Researcher: The target is the transcriptional regulator SlyA, from Planctomycetaceae.

Target sequence: MLEHEFEESLGFWVFTAAHSIETAMNEELAAVGITFRQCQILACLAIHGEVVQNELADHLRVEPSSIVRILDRMERDGWIVRESDPDDRRRKIVRPTPQVEPIWRTIRTQGMSVKQRALEGIPEEAIPVVLNALRRLSENLSRDGSLPMNYSKVLGTPVTTEK

Starting binder: GPSSFLTTEELARLWMAIYFFGGDEEEVKALAKAIRDVAKGDEESLEAALSTLEELAKSDDEEIKAIAEILLSAVKRARRRRRR

All structures and binding effects here are computed estimates that experiments would have to confirm.

What happens with Glu10 to Met and Arg13 to Val, in the binder's first helix?

Modeller: This candidate is inferior by the score. Glu10 only grazes the target's Leu147, while methionine rests against Leu147 and Met149. Valine keeps Arg13's contact with the target's Tyr151 but cannot hydrogen-bond to the Pro148 backbone. That loss may outweigh the added nonpolar contact. The starting binder remains the template for further edits.

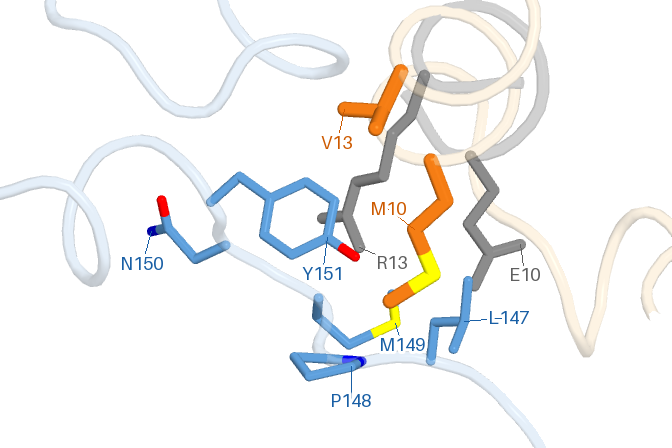
Glu10 to Met and Arg13 to Val near the target's Leu147 to Tyr151, with old side chains gray, new ones orange and target residues blue. Throughout, dashed lines are the polar contacts of just the one model drawn; the text follows the consensus of the predictions, so the two can differ.

Researcher: And Phe20 to Leu with Phe21 to Met, at the end of that helix?

Modeller: It is far inferior by the score, and no reliable bound arrangement emerges. In the template, Phe20 sits among the target's Met25, Leu29, Ile107 and Gly111, with a backbone hydrogen bond to Met112, while Phe21 lies against Lys115. Both replacements are hydrophobic, so shape or size probably matters too, though either edit could be responsible.

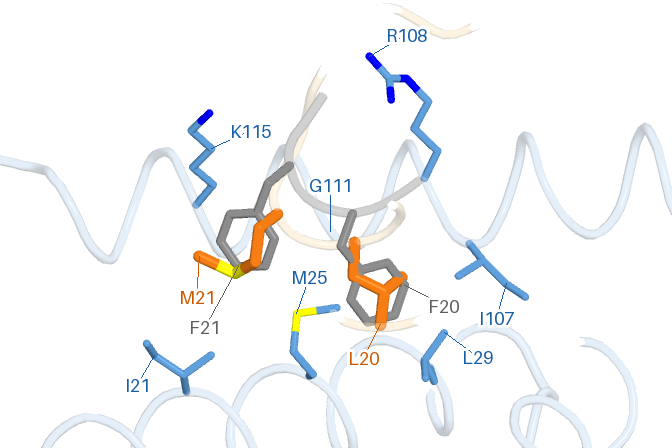
Phe20 to Leu and Phe21 to Met, with the target's Met25, Leu29, Ile107, Gly111 and Lys115.

Researcher: How about Glu10 to Asp, plus Glu25 to Gln in the second helix?

Modeller: By the score, that is inferior. Asp10 merely brushes the target's loop from Pro148 to Asn150, and Gln25 stays as marginal to the target's Arg108 as Glu25 was. Removing a negative charge near that arginine may hurt. Elsewhere the binder gains contacts, including a salt bridge from Glu69 to the target's Arg135, so the contacts don't readily explain the decline.

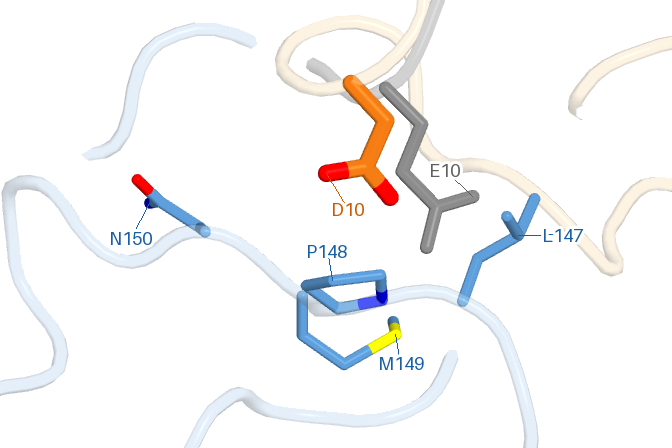
Glu10 to Asp beside the target's Leu147, Pro148, Met149 and Asn150.

Researcher: Suppose Glu10 to Asp comes with its neighbour, Leu11 to Gln.

Modeller: The pair is inferior by the score. The binder shifts, and Asp10 meets the target's Met149 and hydrogen-bonds to the Asn150 backbone. Gln11 keeps leucine's contact with the target's Ile47 and bonds to His48, but the binder's Thr8 loses its own bond to that histidine. This looks like a trade of hydrogen bonds that leaves a polar side chain against nonpolar Ile47.

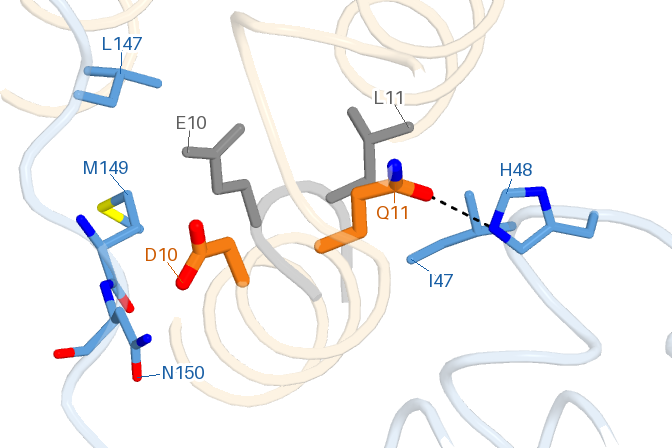
Glu10 to Asp and Leu11 to Gln, with the target's Ile47, His48, Met149 and Asn150.

Researcher: What about Glu9 to Ala and Leu11 to Tyr, both in the first helix?

Modeller: The score rates this candidate inferior. Alanine gives up Glu9's salt bridge to the target's Arg61 and its contact with Met149, and only just reaches His59. Tyr11 still lies against the target's Ile47, but Thr8 again loses its bond to His48. Both replacements of Leu11 coincide with that loss, which suggests leucine helps seat this end of the helix.

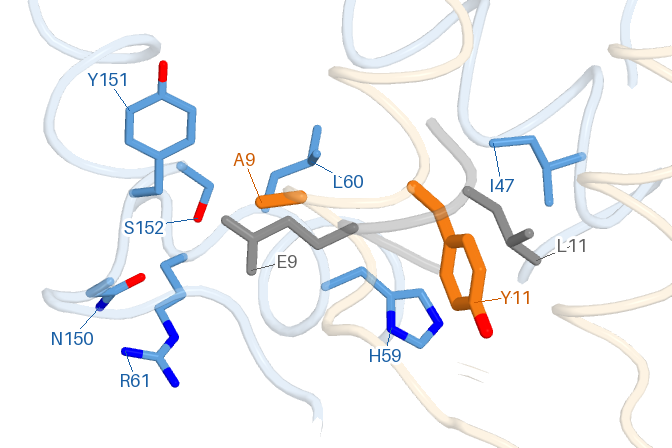
Glu9 to Ala and Leu11 to Tyr near the target's Ile47, His59 and Arg61.

Researcher: Further along that helix, what do Leu14 to Tyr and Tyr19 to Ile do?

Modeller: They give a candidate that is superior by the score, and it becomes the template. Tyr19 rested on the target's Trp104. Isoleucine keeps that contact, adds Ile107 and Arg108, and forms a backbone hydrogen bond to Arg108. The binder's Arg36 also picks up the target's Ala46. A compact, branched side chain plausibly lets the helix settle closer. Position 14 has no lasting target contact before or after, so Ile19 is the likelier contributor, although the edits aren't separated.

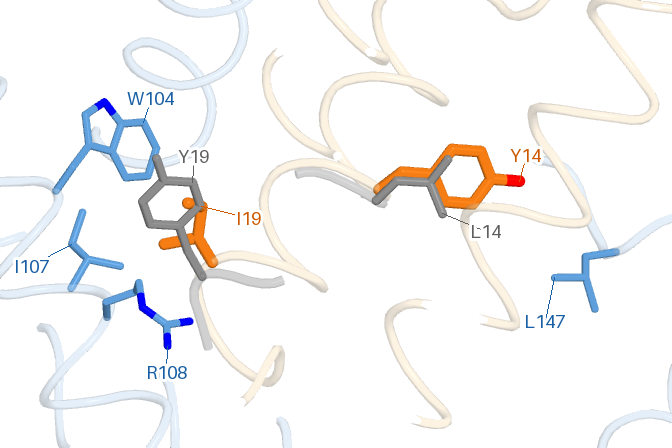
Tyr19 to Ile and Leu14 to Tyr, with the target's Trp104, Ile107, Arg108 and Leu147.

Researcher: On that template, how do Arg13 to Ile and Phe20 to Lys fare?

Modeller: They are far inferior by the score, with no dependable placement of the binder. Arg13 had been touching the target's Tyr151, and Phe20 occupied the nonpolar pocket around Met25 and Ile107. Burying lysine's charge there would be costly. Since the earlier valine at 13 still allowed a defined complex, lysine is the stronger suspect.

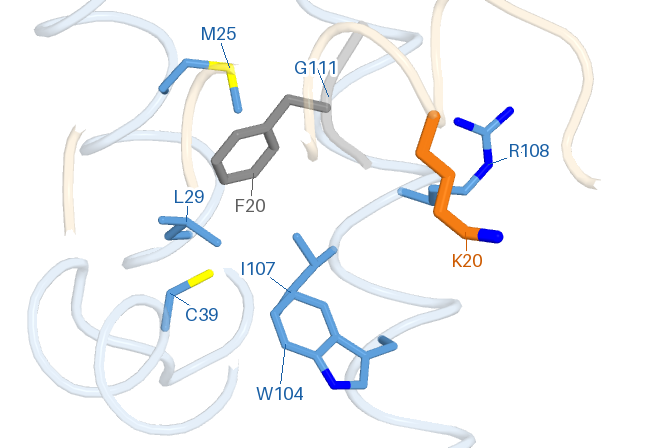
Phe20 to Lys, overlaid on the template's pose among the target's Met25, Leu29, Ile107 and Gly111.

Researcher: And Leu11 to Met with Phe20 to Asp?

Modeller: Also far inferior by the score, and the binding mode becomes uncertain. Methionine could in principle cover the target's Ile47 as leucine does, and even glutamine and tyrosine kept that contact. Aspartate, however, is short and charged, so it would probably leave Phe20's pocket underfilled while paying to shed its water.

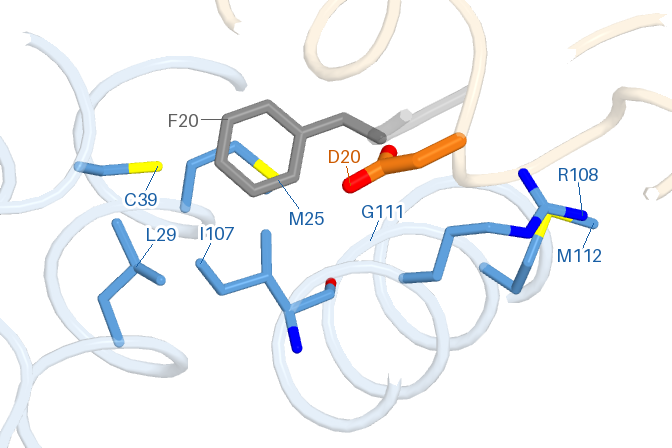
Phe20 to Asp, overlaid on the template's pose near the target's Met25, Leu29, Ile107 and Met112.

Researcher: What comes of Glu9 to Met together with Glu10 to Asp?

Modeller: The result is inferior by the score. The binder moves, and Met9 lies against the target's Gln40, His59 and Leu60 instead of forming the salt bridge to Arg61. Asp10 skims Met149 and Asn150, where Glu10 had no consistent contact. The new packing apparently doesn't compensate for the other changes. Every candidate with Asp10 has been inferior, perhaps partly because aspartate favors helices less than glutamate does.

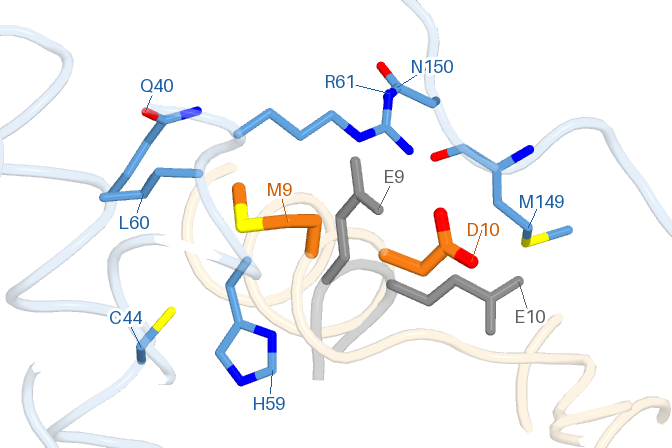
Glu9 to Met and Glu10 to Asp, with the target's Gln40, His59, Leu60, Arg61 and Met149.

Researcher: Take Ala12 to Val and Phe20 to Met, both in the first helix.

Modeller: This one is superior by the score, and both edits join the template. Ala12 scarcely reached the target's Ala43, Cys44 and Ile47, whereas valine fits against Gln40, Ala43 and Cys44, apparently filling a small gap. Met20 retains the target's Met25, Ile107 and Gly111 and the backbone bond to Met112. It lets go of Leu29, and the binder's Met16 loses the target's Phe36. Methionine is nonpolar and flexible, so it may adapt to this pocket better than branched leucine. How the gain divides between the edits is unknown.

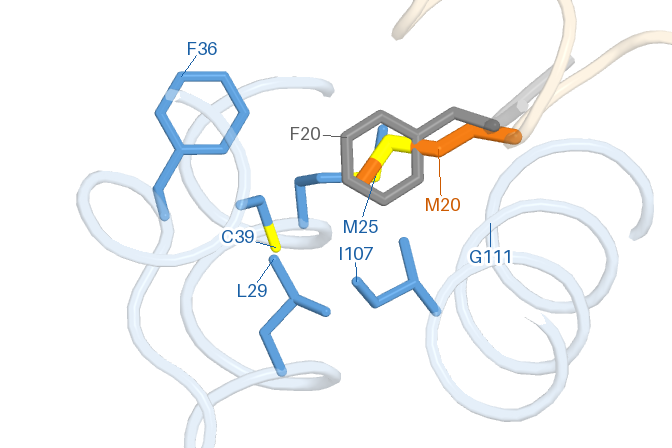
Phe20 to Met among the target's Met25, Leu29, Phe36, Ile107 and Gly111.

Researcher: What about Gly23 to Ala, in the loop after the first helix, and Ile35 to Tyr, in the second helix?

Modeller: By the score they are far inferior, and the complex is no longer well defined. Gly23 sat at the fringe of the target's Arg108, Met112 and Lys115, and Ile35 pressed against Ile47. The turn may need backbone angles that suit glycine, or tyrosine may be too bulky beside Ile47.

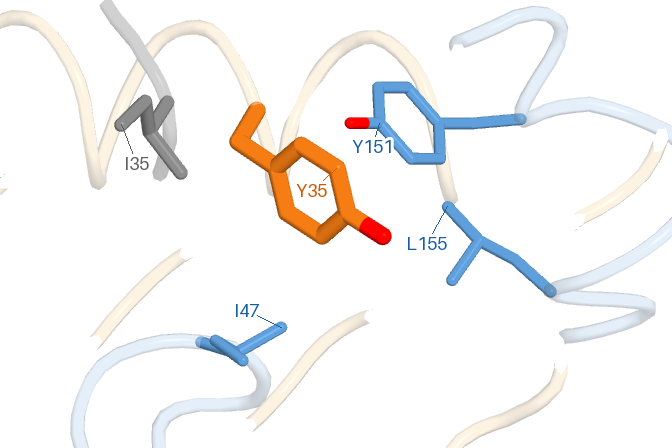
Ile35 to Tyr, with the target's Ile47, Tyr151 and Leu155.

Researcher: And Met20 to Arg with Glu63 to Leu, in the fourth helix?

Modeller: That candidate is far inferior by the score and has no trustworthy docked position. Arginine would bring a charge into the nonpolar pocket Met20 fills, echoing lysine and aspartate. Glu63 only lightly touched the target's Lys115, although removing its charge could contribute.

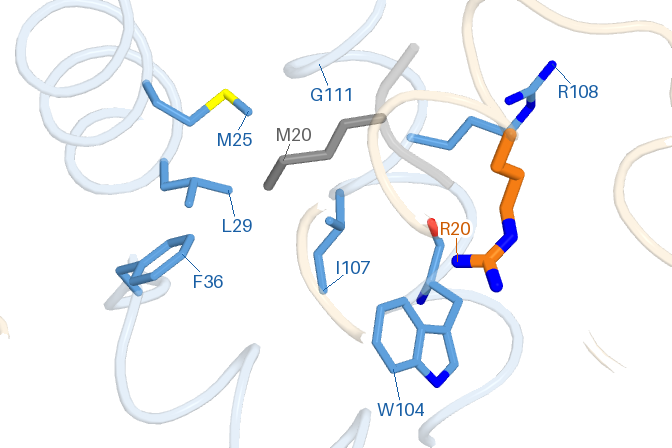
Met20 to Arg, overlaid on the template's pose among the target's Met25, Leu29, Ile107 and Gly111.

Researcher: How do Ile35 to Thr and Glu63 to Lys compare with the template?

Modeller: The score puts them far inferior, again without a credible bound model. Threonine is smaller and more polar than isoleucine, so it would cover the target's Ile47 less well. Lys63 would put a positive charge near the target's Lys115. Both positions have now featured in repeated large setbacks, but always alongside another edit.

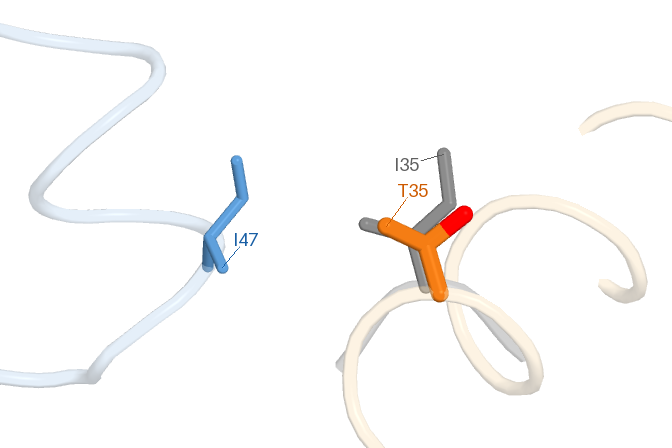
Ile35 to Thr, overlaid on the template's pose beside the target's Ile47.

Researcher: Around the end of the first helix, what about Phe21 to Asn and Gly23 to Pro?

Modeller: The outcome is far inferior by the score, and the binder's placement is unresolved. Phe21 lay against the target's Met25 and Lys115, with a backbone hydrogen bond to the latter. Asparagine offers little of that nonpolar surface, and proline would restrict the turn beside the target's Arg108. Either could unsettle the neighbouring Met20.

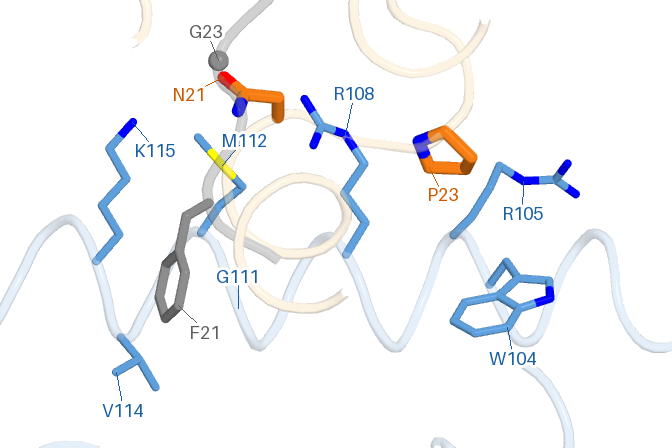
Phe21 to Asn and Gly23 to Pro, overlaid on the template's pose near the target's Arg108, Met112 and Lys115.

Researcher: In the fourth helix, what follows from Glu69 to Pro and Arg77 to Glu?

Modeller: They are about level with the template by the score, so it stays as it is. Glu69's salt bridge to the target's Arg135 disappears, as does Arg77's faint contact with Gly145 and Ser146, and the binder shifts. Proline usually disturbs a helix too, so the tolerance suggests this region contributes little to predicted binding.

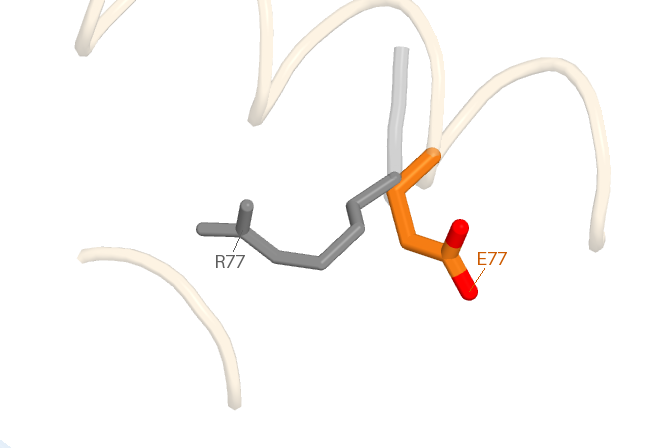
Arg77 to Glu, with the old binder overlaid on the new pose and no target residue close enough to draw.

Researcher: And Glu9 to Arg with Arg13 to Gln, in the first helix?

Modeller: By the score it is essentially unchanged, and neither edit is kept. Arg9 lies against the target's Arg61, replacing a salt bridge with like charges. Gln13 trades contact with the target's Tyr151 for contact with Met149 and a hydrogen bond to its backbone. That may offset the repulsion, or the bridge may matter less than the alanine and methionine candidates suggested.

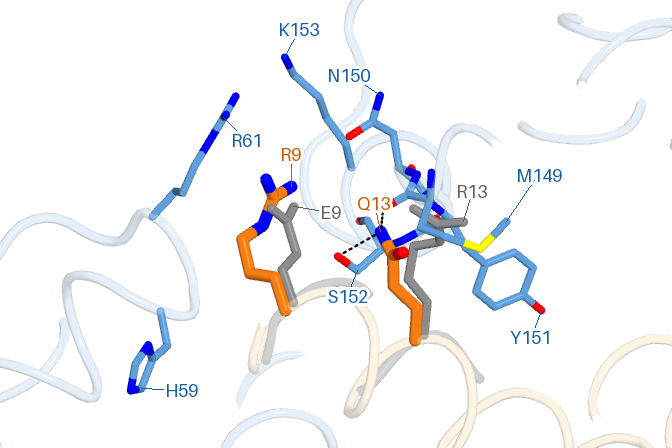
Glu9 to Arg and Arg13 to Gln, with the target's Arg61, Met149 and Tyr151.

Researcher: Which design is best overall?

Modeller: The template carrying Ala12 to Val, Leu14 to Tyr, Tyr19 to Ile and Phe20 to Met. It is far superior to the starting binder by the score, and its interface is predicted with confidence.

Final binder: GPSSFLTTEELVRYWMAIIMFGGDEEEVKALAKAIRDVAKGDEESLEAALSTLEELAKSDDEEIKAIAEILLSAVKRARRRRRR

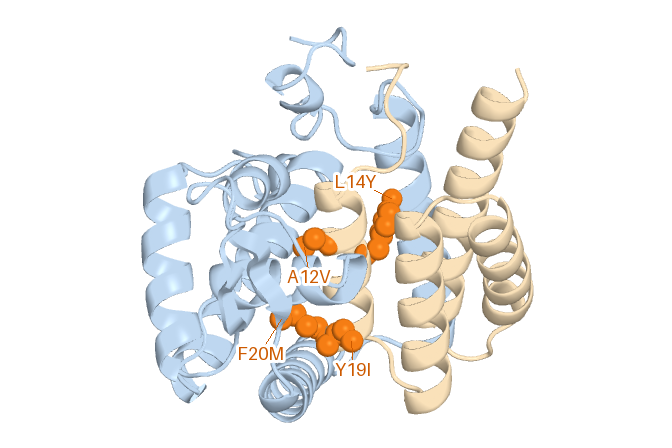
The whole final complex, with the target pale blue, the binder pale orange and side chains that differ from the start as orange spheres.

Researcher: What does this target want from a binder?

Modeller: The predictions favor a largely nonpolar face on the binder's first helix. Val12 fills the space by the target's Ala43 and Cys44, Trp15 and Met16 meet Trp104, and compact Ile19 lies against Trp104 and Arg108. Position 20 suits methionine or phenylalanine in the pocket by the target's Met25, Ile107 and Gly111, with Phe21 alongside. Backbone hydrogen bonds to the target's Arg108, Met112 and Lys115 secure that end, while the binder's Leu11 and Ile35 cover Ile47.

At the edges, the binder's Thr8 bonds to the target's His48 and its Glu25 pairs with Arg108, while the salt bridges from Glu9 and Glu69 appear replaceable. Above all, the predictions argue against a charge at position 20. They also discourage aspartate at 10 and replacing Leu11, Phe21, Gly23, Ile35 or Glu63, though each of these cautions rests on paired edits.